# Minibinder mutants against bacterial thymidylate kinase

Target, bacterial thymidylate kinase: MRGEGPARGLFVSLEGVEGAGKTTQARMLVDHLERVGIRSVLLREPGGTPMAEAVRAVLLDSRFSICPEAETLLFLAARAQNTAERIRPALESGITVVCDRYSDSTVAYQGYGRGADVEIIRGLLCYATGGLWPDVTILLDLDPSQGLARQTVRNRMEDEPLQFHRRVREGYLAEAEAAPERMRVLDAAASPEILHGTIVGIVMGELARSGQGRRAAGAGGP

Starting binder: MVKKDGYTISFISEKLLMEDKNGEPREIEFYYIFIFDEDGNLVFAYGFDNEKEFLEELKEVLK

Here is the predicted structure of the unmutated complex.
């Protein structure tokens, strides 16, 4: 019999265009969870494992010209490794995972941004992750021109024209509209403190709901 | 933190700056009760935005 171990940890991802504040907010959230005694880990994608960090270096290096199919497959290779090596084990141990980007990024960037077939991308994501999705995704919505202005050094993805980044933003918003219970849209133009307070409220609410004495693997959000 | 019957009970309050339902920034006070088993796993969590409700639940948990 597959034993019912401790309740599964909460899987949270942060999404948005570059400069939306994902890294800052993810760190602030994990620091908060630690202060209140909730075990958590902060991961980033592409990255999170030694192999996935090497893939990240290739993906973000402006010296390379990478065709869309290769780009997608490289993101998914990094995600598959991170999911198997870090994310699933942490969740199964009751550890909350805060991930700076996950599968919604591939839909937004490779699907809407690059024009790949979103249904093919969803199939590839299912293969790469075994169907794992965040319990809640915080979308930090920001005009890409504002987000790019916050960057001092640009990687290969950030070097794309503004219109590419606008398609990405619209892709995120379309995905959020299709999954409003999982994806929560926040105005990233708000102050970091307001964003943090709102994110904490969402995440702690999810933890409180799932902790009411009937936790099951993958128990839902708000 | 209080230890009871093999569980660890943690209770905390915090003030967070967030936007209310009208979009206005304000500090909102939240209250939490977290219950951990002997292995440190979170097994129950309660959240409140009302101090009276928090205190009522805390009293029941600590009985």
């Amino acid at each position: 019999m597959r034993g019912e171990g401790p309740a599964r940890g909460l899987f949270v991802s942060l999404e948005g265009v570059e400069g939306a504040g994902k890294t800052t907010q993810a760190r602030m959230l994990v620091d908060h969870l630690e202060r209140v005694g909730i075990r958590s880990v902060l991961l980033r994608e592409p990255g999170g494992t030694p192999m996935a960090e090497a893939v990240r270096a290739v993906l973000l290096d402006s010296r390379f010209s990478i065709c869309p199919e290769a780009e997608t497959l490289l993101f998914l290779a990094a995600r598959a490794q991170n999911t198997a090596e870090r994310i699933r084990p942490a969740l199964e141990s009751g550890i909350t995972v805060v991930c700076d980007r996950y599968s919604d990024s591939t839909v937004a960037y490779q699907g809407y941004g690059r024009g790949a077939d979103v249904e093919i991308i969803r199939g590839l994501l299912c293969y790469a992750t075994g169907g794992l999705w965040p319990d809640v995704t915080i979308l930090l919505d920001l005009d890409p021109s504002q987000g790019l202005a916050r960057q001092t050094v640009r990687n290969r993805m950030e070097d794309e024209p503004l219109q590419f980044h606008r398609r990405v933003r619209e892709g995120y918003l379309a995905e959020a509209e299709a999954a409003p219970e999982r994806m929560r849209v926040l105005d990233a133009a708000a102050s970091p403190e307001i964003l943090h307070g709102t994110i904490v409220g969402i995440v702690m609410g999810e933890l409180a709901r799932s902790g009411q004495g009937r936790r099951a693997a993958g128990a839902g959000g708000p | 933190m209080v230890k009871k019957d093999g569980y660890t009970i943690s209770f905390i309050s915090e003030k967070l700056l967030m936007e209310d339902k009208n979009g206005e920034p304000r500090e909102i006070e939240f209250y939490y009760i977290f219950i951990f088993d002997e292995d440190g796993n979170l097994v129950f969590a309660y959240g409140f935005d009302n101090e009276k409700e928090f205190l009522e639940e805390l009293k029941e948990v600590l009985k």

All structures and outcomes here came from computational prediction, and none was measured in an assay.

## F44Y

On this prediction, F44Y would leave binding about the same. In the binder's fourth strand, F44 had rested on target G213, while tyrosine only grazed target G211. The added hydroxyl found no partner, and the starting binder remained the parent sequence.

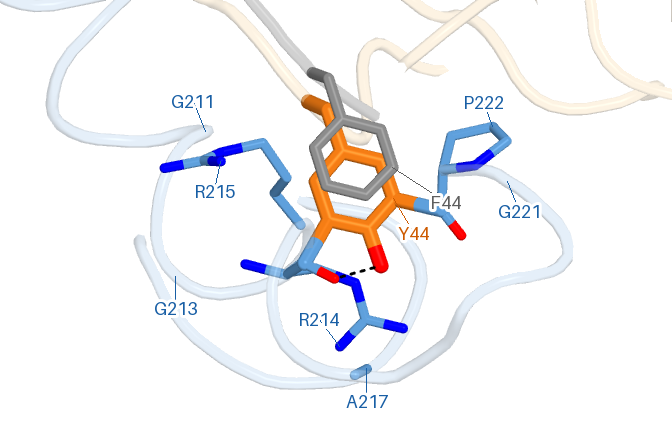
F44Y near target G211 and G213, with the old side chain gray, the new one orange and target residues blue. Here and below, any dashes link polar atoms that lie close in one sampled model; the discussion ignores those that don't recur across predictions.

## M18A+F30L+F36K

This mutant was expected to bind less tightly than the parent sequence and was dropped. M18, in the binder's second strand, had covered target G197 and T198. In its third strand, F36 had met target G37 and I38, while F30 lacked a steady partner. The mutant could not be placed reliably, so its contacts offered no explanation.

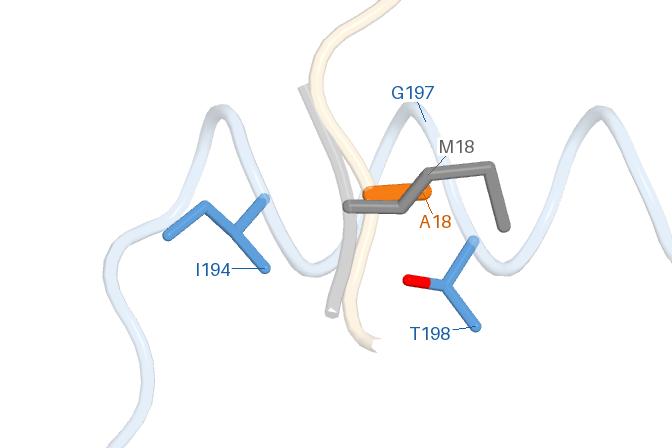
M18A beside target I194, G197 and T198.

## M18I

For M18I, the predicted binding verdict was unfavorable, and methionine stayed. Branched isoleucine may have fitted the target helix at G197 and T198 less easily than flexible methionine, but the modelled complex was too uncertain to check this.

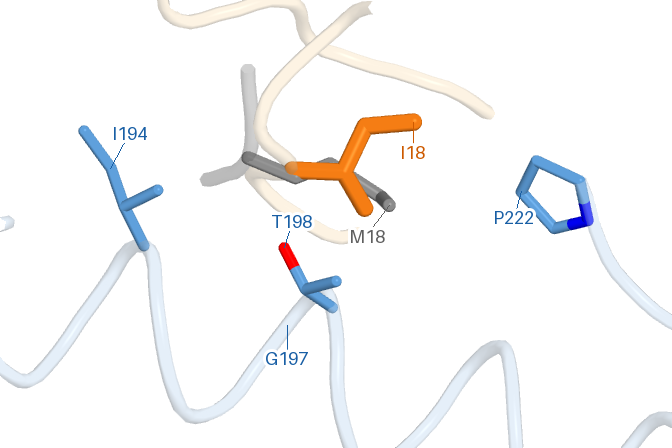
M18I with target I194, G197 and T198.

## Y46L

Built from the parent sequence, Y46L was modelled as neither stronger nor weaker and was not kept. In the binder's fourth strand, tyrosine had skimmed target A208, whereas leucine lay against target R215. The aromatic ring appeared dispensable here.

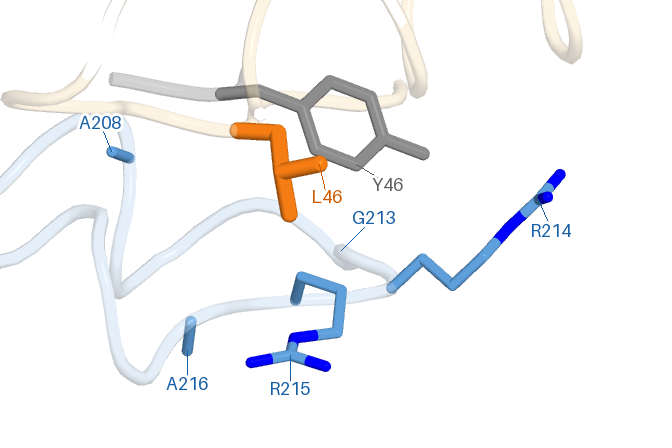
Y46L near target A208 and R215.

## G47F

G47F was a large predicted gain for binding and entered the parent sequence. Glycine in the binder's fourth strand had scarcely reached target A208. Phenylalanine lay against M204 and G205 of the target helix, as well as target P222. The ring probably filled space left where two glycines, one on each protein, offered no side chain.

Binder E14, F30 and Y32 also gained packing against target H32, G201 and V36, respectively, while binder F34 lost target M204.

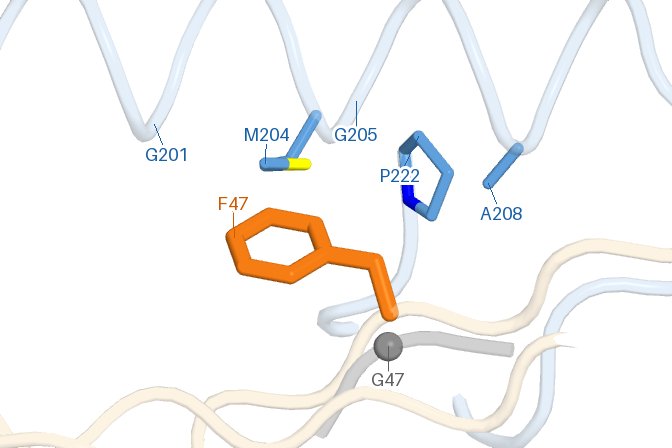
G47F among target M204, G205, A208 and P222.

## M18L+F44Y+F48Y

By this prediction, M18L+F44Y+F48Y would make little difference to binding, so the parent sequence stood. Binder L18 kept target G197 but lost T198. Binder F44 had brushed target G211 and R214, whereas Y44 hydrogen-bonded to the target's G220 backbone and met G221 and P222. Binder position 48 had no steady partner either way, and F34 regained target M204. Contacts with the target's glycine-rich, presumably mobile tail may have been worth little.

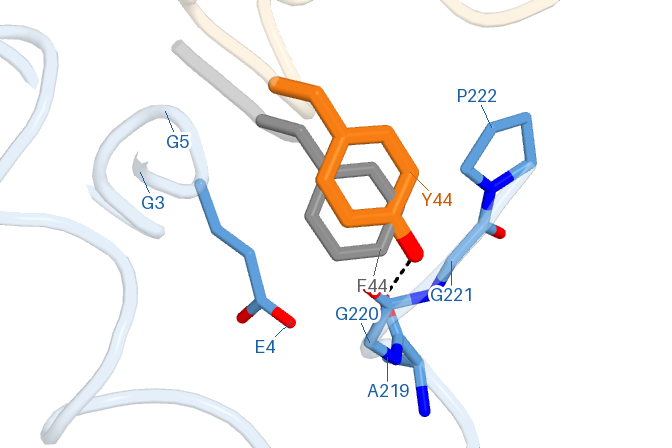
F44Y beside target G220, G221 and P222.

## Y32V+F36L+Y46W

This mutant was expected to bind far less tightly than the parent sequence and was discarded. Y32, in the binder's third strand, had spanned target H32, V36 and M204, while binder F36 and Y46 made only glancing contacts. Valine was plausibly too short to bridge the two target helices, but no dependable binding geometry emerged, and Y32V was never tested alone.

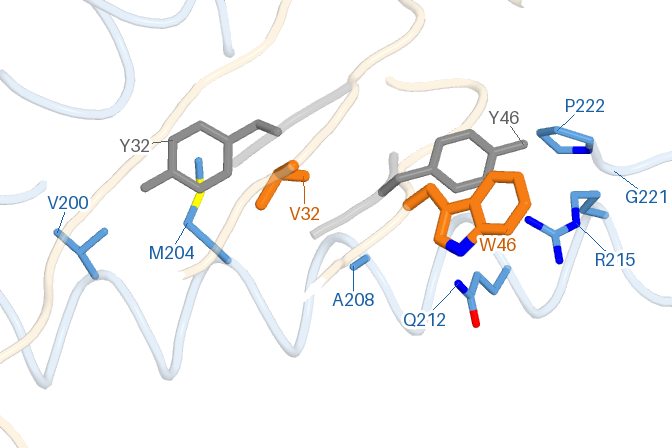
Y32V and Y46W with target M204, A208 and R215.

## I12T+L17A+F47M

For I12T+L17A+F47M, the computed binding verdict was strongly unfavorable, and none was retained. In the binder's second strand, I12T lost target V36, and L17A traded target I194 for E193. Binder M47 kept target M204 and reached G201, but gave up G205 and P222. Binder F30 and Y32 lost target G201 and V36, respectively. Thinner hydrophobic packing at several sites was a likely cause.

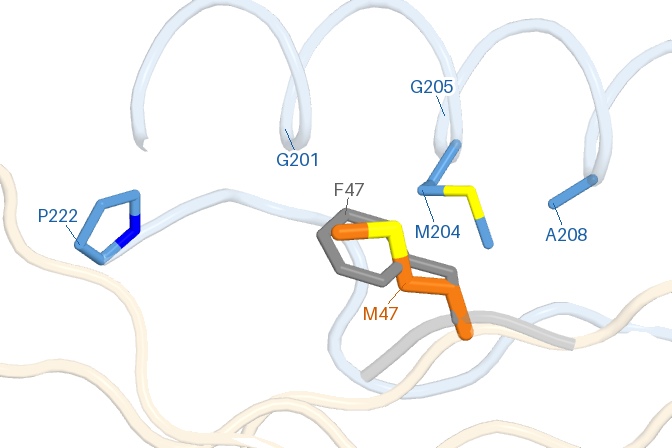
F47M near target G201, M204 and G205.

## F34L+N41R+F44Q

Built from the parent sequence, this mutant was predicted to be the stronger binder and replaced it. In the binder's third strand, L34 preserved phenylalanine's contacts with target V36 and I38. In a binder loop, N41R exchanged a hydrogen bond to target R39 for packing against target S93 and a bond to its backbone, although it brought a positive charge near R39.

Binder Q44, like F44, only skimmed the target loop around G211, and binder F36 settled onto target G37. The new contacts may have outweighed the repulsion, but no single mutation could be credited.

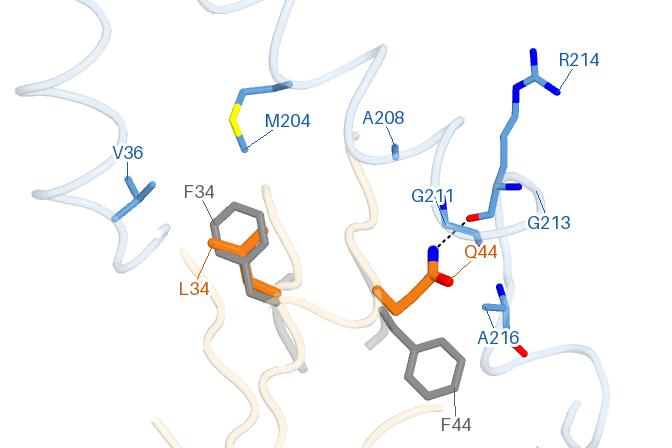
F44Q and F34L with target V36, G211 and G213.

## Y7W+E14S+Q44N

Y7W+E14S+Q44N was a large predicted loss for binding and was set aside. E14, in the binder's second strand, had both hydrogen-bonded to and leaned on target H32, while the shorter serine hardly reached target H32 and R35. Binder position 7 still had no steady contact, and position 44 remained marginal.

The binder shifted: its Y32 bonded to target H32, its R41 bonded to the target's A7 backbone, and its F47 left target G205. Losing glutamate's reach was a plausible cause, though not an isolated one.

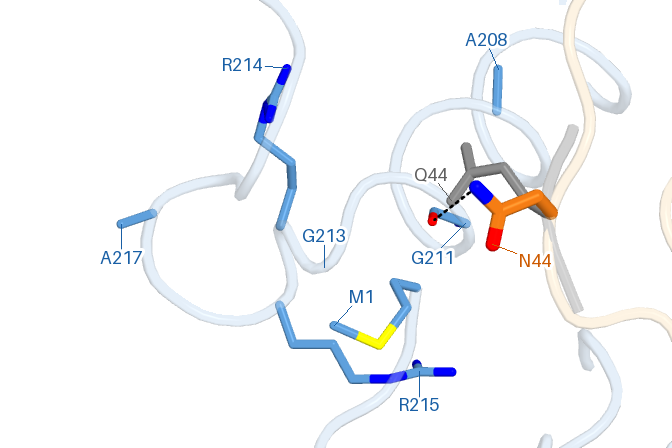
Q44N near target G211 and G213.

## E19V

On this prediction, E19V would weaken binding, so glutamate stayed. Both side chains met target I194 from the binder's second strand, but with valine, neighboring binder M18 lost target G197. The cost may therefore have been indirect.

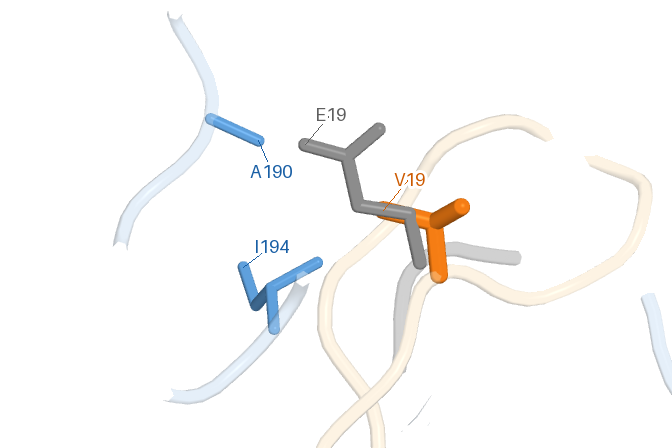
E19V beside target A190 and I194.

## M18A+R41T+F47L

This mutant was expected to bind more tightly and became the parent sequence. Binder A18 kept target G197 and released T198, which gained a backbone hydrogen bond from binder E19. Binder T41 left target S93 for G94 and hydrogen-bonded to target R39, removing the like-charge pairing. Binder L47 held target M204 but not phenylalanine's other partners, G201 and G205.

Relieved repulsion and a closer approach of the second strand could both have helped. M18A had also appeared in an unfavorable combination, so its own effect stayed unresolved.

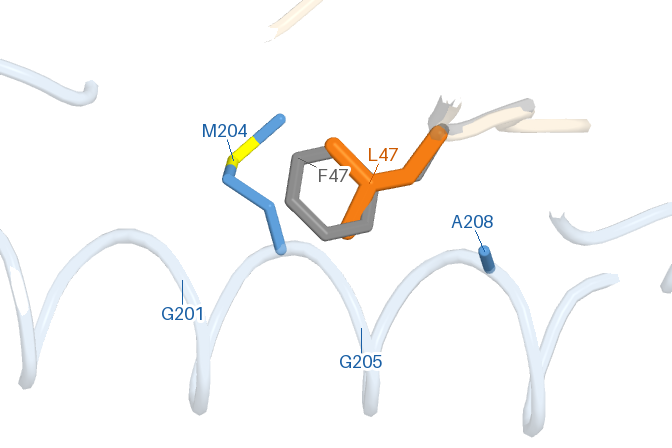
F47L against target G201, M204 and G205.

## L17M+L34W+Q44E

For L17M+L34W+Q44E, the modelled binding verdict was strongly unfavorable, leaving the parent sequence unchanged. L17M moved from target I194 to E193. Binder W34 kept target I38, reached M204 and replaced packing against V36 with a bond to its backbone. Q44E swapped target Q212 for a salt bridge with R215.

Binder L16 gained target H32, but binder E14 and Y32 lost their packing there, and F36 lost target G37. Tryptophan's bulk or the departure from I194 may have cost more than the new polar contacts returned.

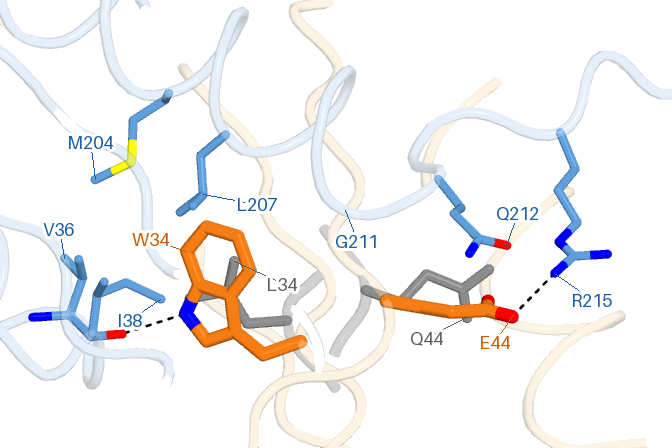
L34W and Q44E with target V36, I38, M204 and R215.

## L16W

Made from the parent sequence, L16W was predicted to be a much weaker binder and was rejected. In the binder's second strand, tryptophan kept leucine's contacts with target G197 and V200 and added H32 and H196. Binder L17 gained target E193, but binder E14 no longer packed against target H32. The large ring probably crowded a site that leucine already fitted.

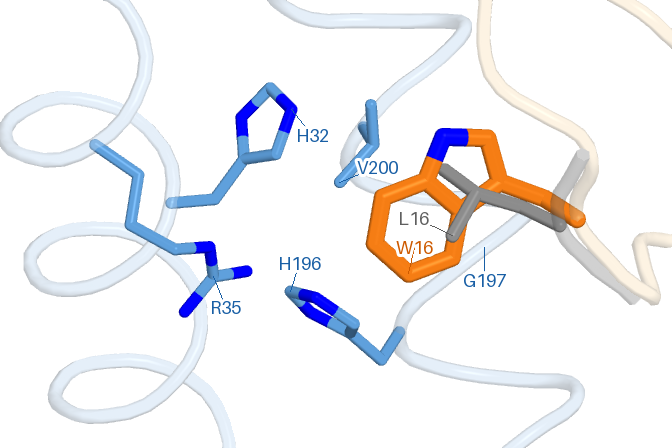
L16W among target H32, H196, G197 and V200.

## F48I

F48I was a computed loss for binding and was not carried forward. In the binder's fourth strand, F48 had by now come to rest on target A216. Isoleucine found no steady partner, and binder Y32 lost target H32. The ring's longer reach seemed useful, consistent with tyrosine being tolerated in an earlier combination.

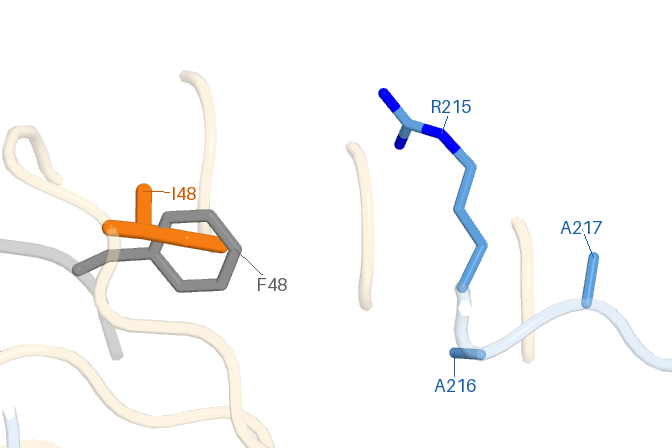
F48I near target R215, A216 and A217.

## L16Q+L47W+F48L

On this prediction, L16Q+L47W+F48L would make binding far weaker, and the parent sequence was kept. Polar binder Q16 only grazed target H32 and leucine's former partners, G197 and V200. Binder W47 kept target M204 and added G201, which binder F30 lost, while F48L gave up target A216. Target H32 gained a hydrogen bond from binder Y32 but lost packing from E14. Weakened hydrophobic contact and crowding near G201 were both possible causes.

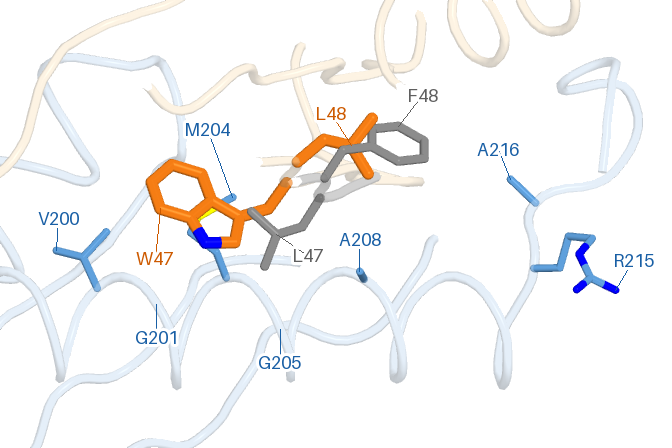
L47W and F48L with target G201, M204 and A216.

## The best design and what the predictions favored

The best design carried M18A+F34L+N41T+F44Q+G47L. It was predicted to bind far better than the start, with a confidently modelled interface.

Final binder: MVKKDGYTISFISEKLLAEDKNGEPREIEFYYILIFDEDGTLVQAYLFDNEKEFLEELKEVLK

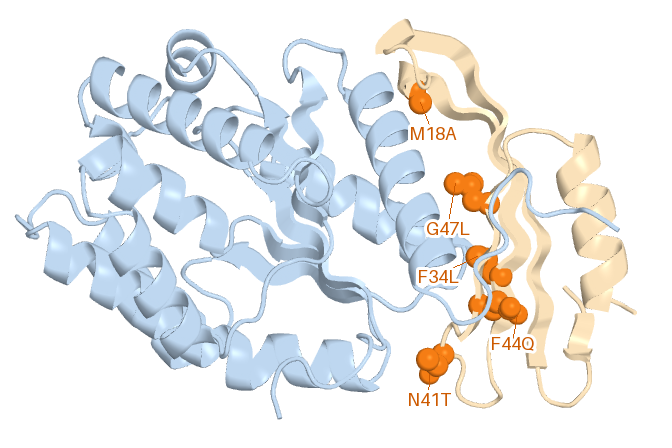
The final complex, with the target pale blue, the binder pale orange and side chains that differ from the start as orange spheres.

The predictions favored a largely hydrophobic binder sheet laid across two target patches: H32 to I38, and the helix from I194 to A208. The clearest preference was for a hydrophobic side chain over glycine at binder position 47, facing target M204. Phenylalanine helped on its own and leucine served in the best design, whereas methionine and tryptophan appeared only in unfavorable combinations.

Single mutations also favored binder L16 over tryptophan against target G197 and V200, E19 over valine beside target I194, and F48 over isoleucine at target A216. Binder position 18 accommodated methionine and, in combinations, leucine or alanine, but isoleucine was disfavored.

Less directly, combined mutations supported branched hydrophobic side chains at binder positions 12, 17 and 34, glutamate at 14 reaching target H32, tyrosine at 32 spanning both patches, and a neutral hydrogen-bonding residue at 41 beside target R39. Binder positions 44 and 46 tolerated some change. The predictions argued against shortening the side chains that reached target H32 and V36, and against tryptophan in already occupied sites, even where it added contacts.